Biochemist: The target is a LysR family transcriptional regulator from Clostridium: MNLNQLYYFKTVAKLEHYGKASEVLNISQPSLSYAISSLEDELGTYLFEKQGRNIVITKYGKVFLKYVEDSLEQLELGKKR

The starting nanobody, numbered sequentially along its chain, is: QVQLVESGGGVVQAGGSLRLSCAASGSIDSIRLVAWYRQAPGNVRRLVAAIELRIDDTNYEDSVRGRFTISRDNAENTVSLQMNSLKPEDTAIYYCNVLFRGRSGRKYTFSWGQGTQVTVSS

The predicted pose of the binder on its target:
């Protein structure tokens, strides 16, 4: 698990679209898909699922996102010191 | 091991259509993404379209949006790129790129097809 995977996950969770997220992150969609797939493998579960024609964050994904957001916020606070 | 078989390239007049196919076979546990890239003469290989297979999330380069459609064919384990309203600017070698995990593999990896030529004449 690395910081890029966490930032990428947070961005996909916000935009609920891999293509739009890859554009905002200025990376290729295959690179984004690789990062999210690797993160899901490490966690042993999916972070996103299909909802009709759209994607949505999973129940586990919502829980994990809160921890990711708190952790990234703590790192940002540490950088200001 | 995975084998990628690309097909459907050829020569077509402007305004015509082609359908490219990328078929993956071999010892595959899961496929997460299929992407089509193209490379015009003297240019770098660029993303054209991508599909996240588990969730059917698709994305397209702006210049092909509304003309090209990437889709999964579950019956054939094939991802297709339907290319309509073709323009001379679409002339390129088209490559399939697959993000997969093999049955004995622990990590996702990429595989590339050999490419198929698309030539659009005016």
């Amino acid at each position: 698990m690395n910081l890029n995977q966490l930032y990428y996950f947070k961005t996909v969770a916000k935009l609920e679209h891999y293509g739009k997220a890859s554009e905002v992150l200025n990376i290729s969609q295959p690179s984004l898909s690789y990062a999210i797939s690797s993160l899901e493998d490490e966690l042993g579960t999916y972070l996103f699922e299909k909802q009709g024609r759209n994607i949505v964050i999973t129940k586990y994904g919502k829980v994990f996102l809160k921890y990711v957001e708190d952790s990234l916020e703590q790192l940002e606070l540490g950088k200001k010191r | 091991q995975v084998q990628l078989v690309e097909s459907g390239g050829g020569v077509v007049q402007a305004g015509g259509s082609l359908r490219l196919s990328c078929a993956a076979s071999g010892s595959i546990d899961s496929i997460r993404l299929v992407a089509w890239y193209r490379q015009a003469p003297g240019n770098v290989r660029r993303l054209v379209a991508a599909i996240e297979l588990r969730i059917d999330d698709t994305n397209y380069e702006d210049s092909v949006r509304g003309r090209f459609t990437i889709s999964r064919d579950n019956a054939e384990n094939t991802v297709s790129l339907q290319m309509n309203s073709l323009k001379p600017e679409d002339t390129a070698i088209y490559y399939c790129n697959v993000l997969f995990r093999g049955r004995s593999g622990r990590k996702y990896t990429f595989s590339w097809g050999q490419g198929t030529q698309v030539t659009v004449s005016s």

Structural biologist: All structures here are models, and every effect on binding is an estimate that no experiment has checked.

Biochemist: What happens in the first trial, R32G in the binder's CDR1?

Structural biologist: It comes out far behind in the prediction. R32 lies against a target helix, hydrogen-bonding to S37 and forming a salt bridge with E40. Glycine can do neither, and the variant cannot be placed reliably. Lost contacts and a floppier loop may both contribute.

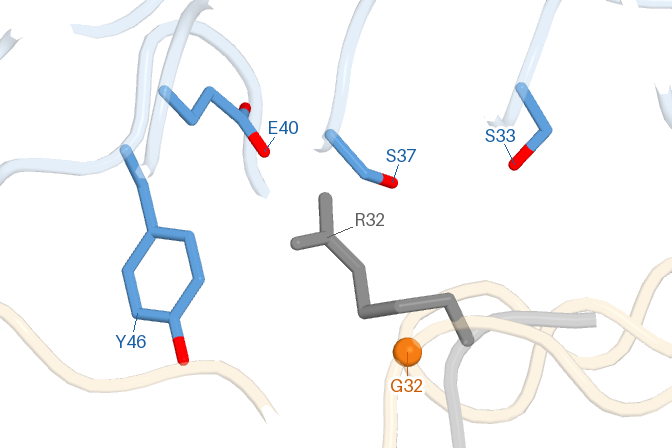
R32G near the target's S33, S37, E40 and Y46, with the old side chain gray, the new residue orange and target residues blue. Throughout, dashed lines are the polar contacts of just the one model drawn; the text goes by what most predictions agree on, which may be fewer bonds.

Biochemist: How about E52D, in CDR2?

Structural biologist: That is predicted to be neutral. E52 rests against the target's Y18 and hydrogen-bonds to Q29 and S33. The shorter aspartate keeps only the S33 bond, while neighboring contacts rearrange. Retaining a carboxylate may be enough. The starting design remains the parent, our running best.

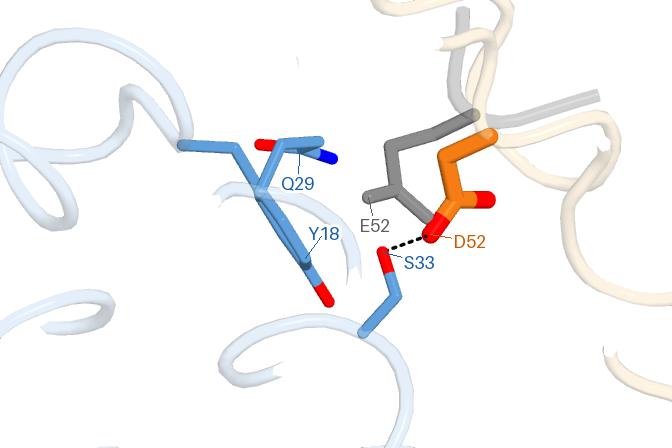
E52D with the target's Y18, Q29 and S33.

Biochemist: And I55W, further along that loop?

Structural biologist: The prediction is essentially level with the parent. The binder's I55 touches the target's Y18 and its strand residues E49, K50 and I55. Tryptophan keeps these and adds F48, but the binder's D56 loses its salt bridge to the target's K50, among other shifts. The extra bulk seems to fit without net benefit, so isoleucine stays.

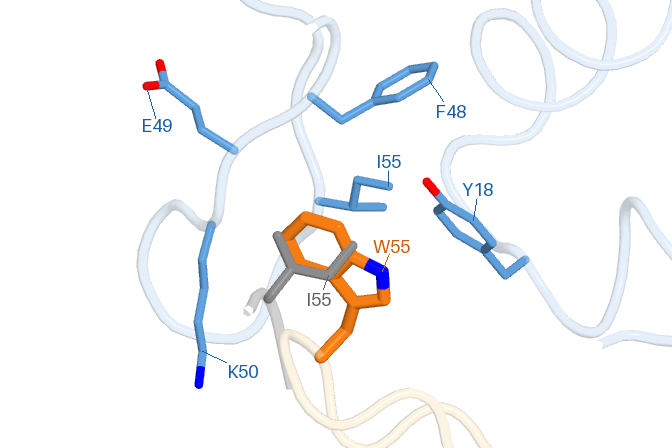
I55W with the target's Y18, F48, E49, K50 and I55.

Biochemist: What does N59I do in CDR2?

Structural biologist: It is predicted to be strongly deleterious. N59 sits against the target's G19 and hydrogen-bonds to Q29. With isoleucine, no trustworthy binding arrangement emerges. A branched hydrocarbon cannot replace the amide's bond, and it may fit poorly so close to the helix backbone.

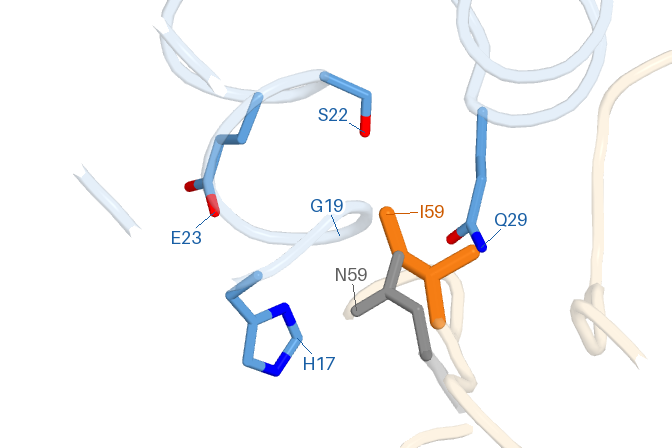
N59I with the target's H17, G19, S22, E23 and Q29.

Biochemist: Moving to CDR3, how does Y108E fare?

Structural biologist: Far behind the parent in the prediction. Y108 lies along the target helix carrying Y34, S37 and D41, whereas the glutamate variant has no dependable placement. I infer two problems: a broad aromatic face disappears, and a negative charge arrives near D41.

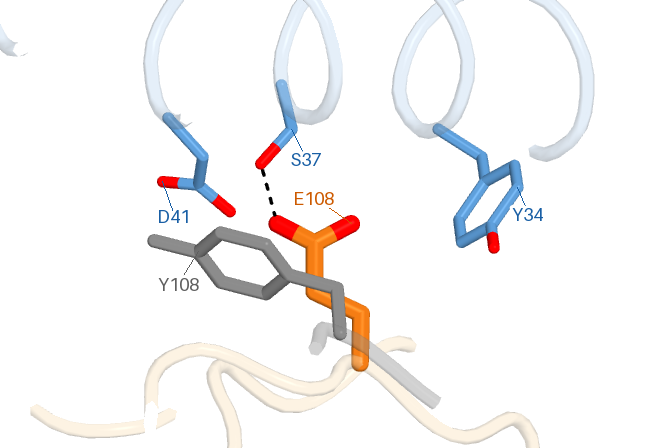
Y108E with the target's Y34, S37 and D41.

Biochemist: What about L33A, back in CDR1?

Structural biologist: This replacement comes out behind in the prediction. The binder's L33 nestles against the target's Q29, P30 and S33, while alanine only grazes the latter two. Other binder residues make new contacts around Q29 and P30, but apparently cannot make up for the leucine's nonpolar bulk.

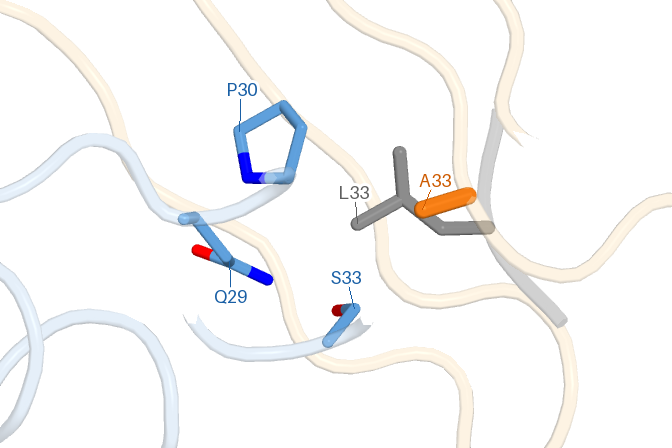
L33A with the target's Q29, P30 and S33.

Biochemist: How does T58L in CDR2 compare?

Structural biologist: It is predicted to be beneficial and becomes the parent. Threonine and leucine both hydrogen-bond through their backbone to the target's loop residue H17, and the neighboring binder residue D57 now leans on H17 too. The leucine side chain gains no target contact, so the contacts explain little; an effect on loop shape is possible.

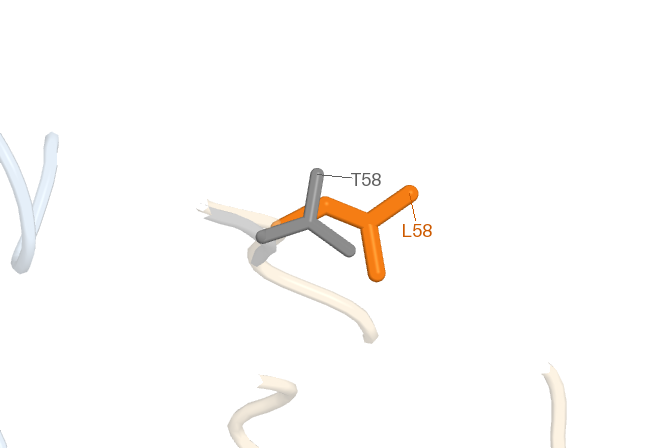
T58L, with no target residue close enough to be drawn.

Biochemist: With L58 in place, what follows from E52K?

Structural biologist: A strongly deleterious effect is predicted. The glutamate touches the target's Y18 and accepts hydrogen bonds from Q29 and S33; with lysine, the complex becomes uncertain. Lysine is longer, oppositely charged and only donates hydrogen bonds, any of which could clash with this site.

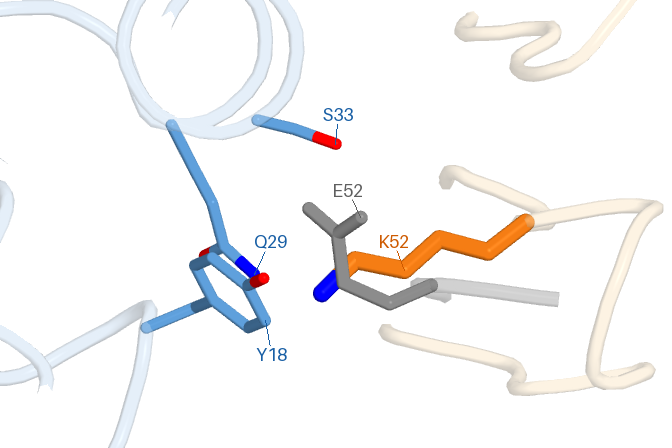
E52K with the target's Y18, Q29 and S33.

Biochemist: And D57Q, also in CDR2?

Structural biologist: It comes out ahead in the prediction and joins L58 in the parent. D57 touches the target's H17, Y18 and I55 and hydrogen-bonds to the Y18 backbone. Glutamine keeps that bond and adds one to the E16 backbone, though the binder's L58 loses its bond to H17. A longer amide that can both donate and accept plausibly suits this exposed backbone.

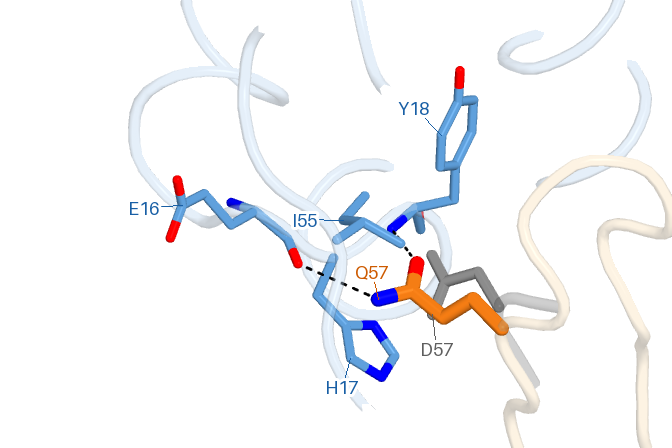
D57Q with the target's E16, H17, Y18 and I55.

Biochemist: What is the result for E52Y?

Structural biologist: The prediction puts it far behind. Glutamate's contacts with the target's Y18, Q29 and S33 give way to an unreliable model. Tyrosine removes the charge and may crowd the space. Together with the aspartate and lysine results, this suggests a preference for a modestly sized acid.

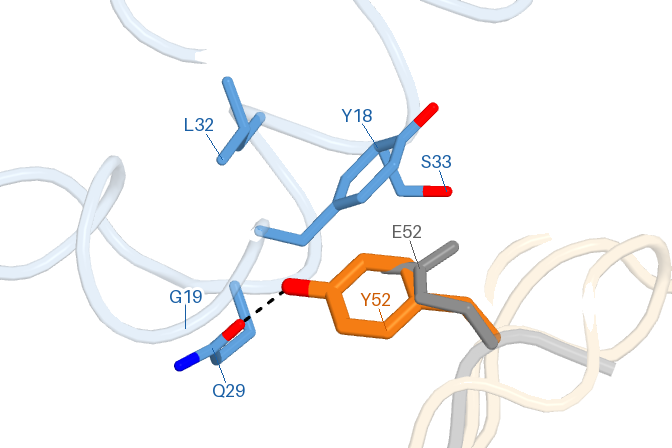
E52Y with the target's Y18, G19, Q29, L32 and S33.

Biochemist: What about E52D on the present parent?

Structural biologist: It is again predicted to be neutral. Aspartate holds the target's S33 but lets go of Y18 and Q29. The binder's L47 and A50 settle against the target's P30, perhaps compensating, while Q57 loses its bond to the target's E16. Glutamate stays.

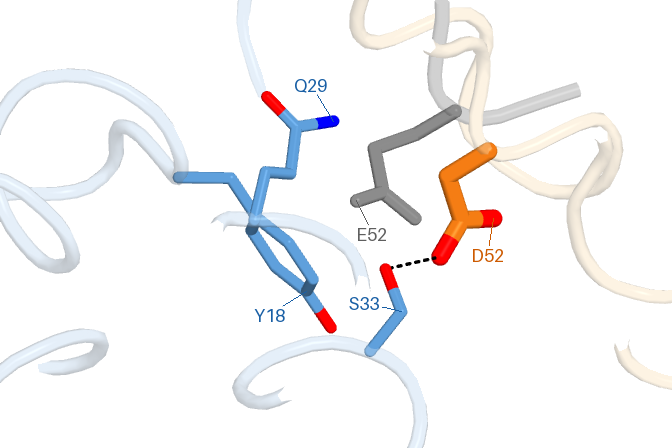
E52D with the target's Y18, Q29 and S33.

Biochemist: How does the binder's I55L turn out?

Structural biologist: About even in the prediction, so the parent is unchanged. Leucine keeps isoleucine's contacts with the target's Y18, E49 and I55 and adds F48, while the binder's E52 loses its hydrogen bonds. As with tryptophan, reaching F48 brings no net gain. The tie also cautions against treating E52's individual bonds as indispensable.

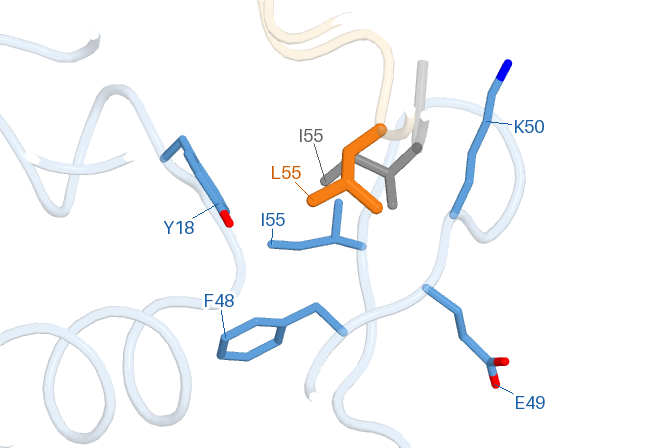
I55L with the target's Y18, F48, E49, K50 and I55.

Biochemist: And F110I, in CDR3?

Structural biologist: That replacement is predicted to be neutral and is not kept. F110 covers the target's P30 and Y34, whereas isoleucine reaches only P30. Nonpolar contact with the proline seems sufficient, with no need for an aromatic ring.

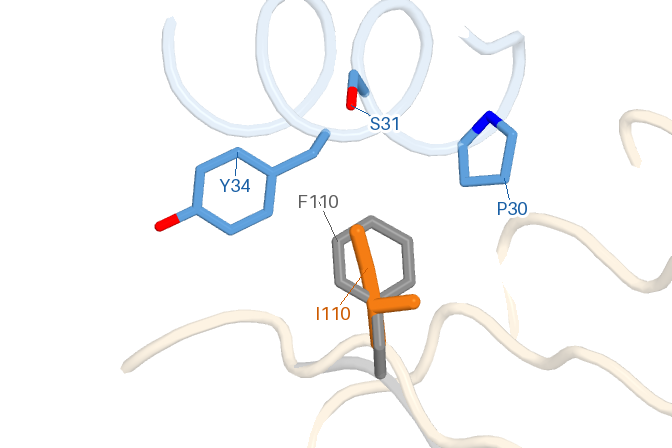
F110I with the target's P30, S31 and Y34.

Biochemist: What does Y108E do on this parent?

Structural biologist: Once more, it is predicted to be strongly deleterious. Here Y108 touches only the target's S37, and glutamate makes no consistent contact at all. That small loss hardly explains so large a setback; repulsion from the target's acidic E40 and D41, or altered CDR3 shape, might.

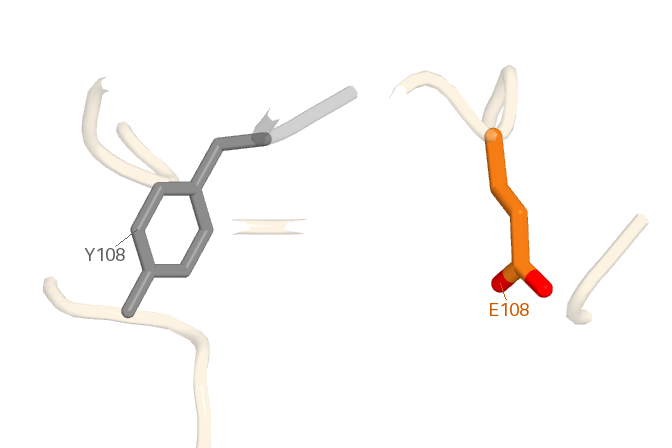
Y108E with the old binder laid onto the new pose and no target residue close enough to be drawn.

Biochemist: Where does Q57Y land?

Structural biologist: Far behind in the prediction. Tyrosine touches the target's H17, Y18, G19 and Q29 and bonds to the G19 backbone, but gives up glutamine's bonds to the E16 and Y18 backbone and its contact with the target's I55. The ring may be too bulky to sit where the slimmer side chains do, and its new contacts apparently don't compensate.

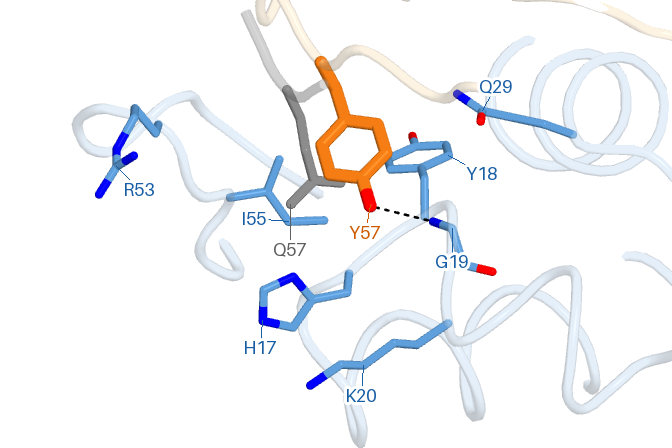
Q57Y with the target's H17, Y18, G19, K20, Q29, R53 and I55.

Biochemist: What comes of R54M in CDR2?

Structural biologist: It is predicted to be deleterious. R54 forms a salt bridge with the target's E40, hydrogen-bonds to the F48 backbone and lies against Y46. Methionine preserves only the Y46 contact, which suggests that arginine's charged, hydrogen-bonding tip matters beyond its long stem.

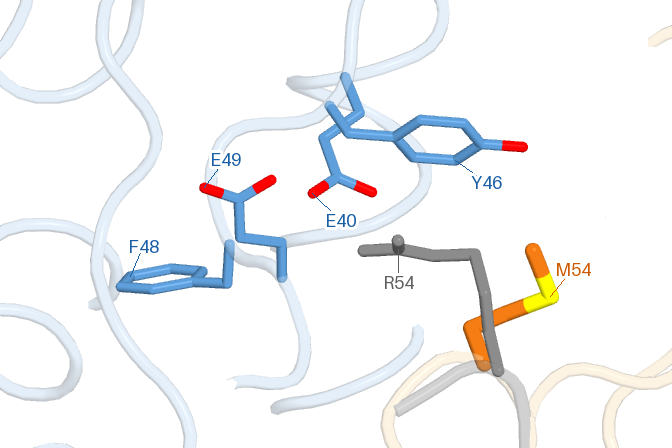
R54M with the target's E40, Y46, F48 and E49.

Biochemist: And Y108W?

Structural biologist: This comes out ahead in the prediction and enters the parent alongside Q57 and L58. Where tyrosine touches only the target's S37, tryptophan spans Y34 and S37 and hydrogen-bonds to D41. Its broad ring and NH donor appear to complement a patch where glutamate offers neither. The binder's R32 also switches its hydrogen bond from the target's Y18 back to S37.

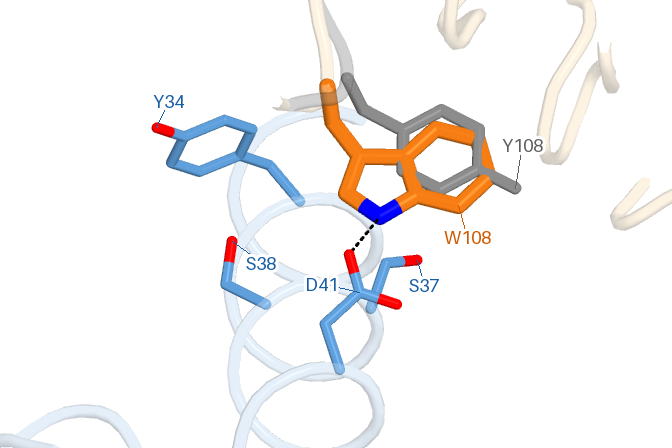
Y108W with the target's Y34, S37, S38 and D41.

Biochemist: How about the binder's I55V?

Structural biologist: It is predicted to be neutral, and isoleucine is retained. The smaller valine loses the target's Y18 but still meets its E49 and I55. Since tryptophan and leucine also tie, this position seems to accept hydrophobic side chains of quite different sizes.

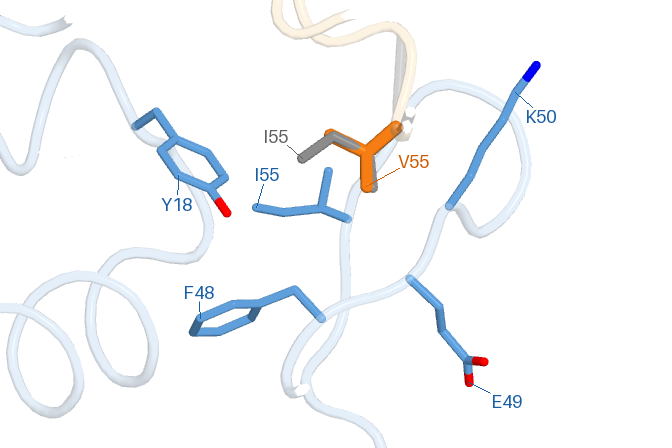
I55V with the target's Y18, F48, E49, K50 and I55.

Biochemist: Which design is best overall?

Structural biologist: The one carrying T58L, D57Q and Y108W. It comes out far ahead of the start in the prediction, with a confidently modeled interface that again includes the L58 backbone bond to the target's H17. Its sequence is: QVQLVESGGGVVQAGGSLRLSCAASGSIDSIRLVAWYRQAPGNVRRLVAAIELRIDQLNYEDSVRGRFTISRDNAENTVSLQMNSLKPEDTAIYYCNVLFRGRSGRKWTFSWGQGTQVTVSS

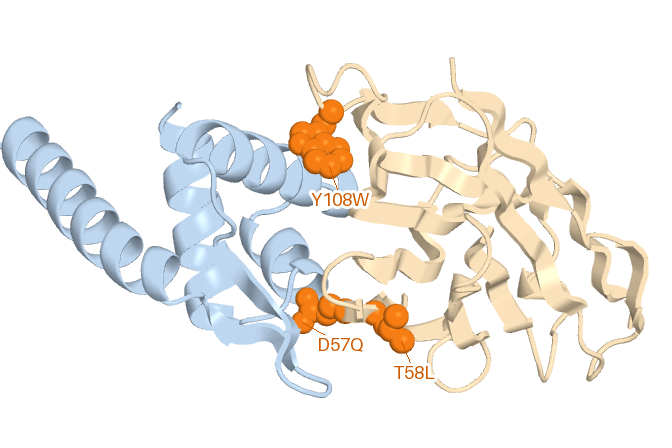
The whole final complex, with the target pale blue, the binder pale orange and the side chains that differ from the start as orange spheres.

Biochemist: So what does this target want from a binder?

Structural biologist: Along the target helix running from Q29 to D41, the predictions favor arginines at binder positions 32 and 54 to meet E40, leucine at 33 against P30, and tryptophan at 108 to cover Y34 and bond to D41. Around the target's E16 to G19 and Q29, they favor an acid at binder position 52, glutamine at 57 and asparagine at 59, with leucine at 58 perhaps helping indirectly.

Binder position 55 tolerates varied hydrophobic residues, and 110 takes phenylalanine or isoleucine. The binder's D56 and R101 form salt bridges with the target's K50 and D41, and its Y37 and L99 add nonpolar contact, but no trial tests them.

The predictions argue against stripping the side chains at binder positions 32 and 33, removing the charge at 54, and placing lysine at 52, tyrosine at 52 or 57, isoleucine at 59 or glutamate at 108. They favor side chains that match the local shape and hydrogen-bonding partners over those that merely touch more of the target.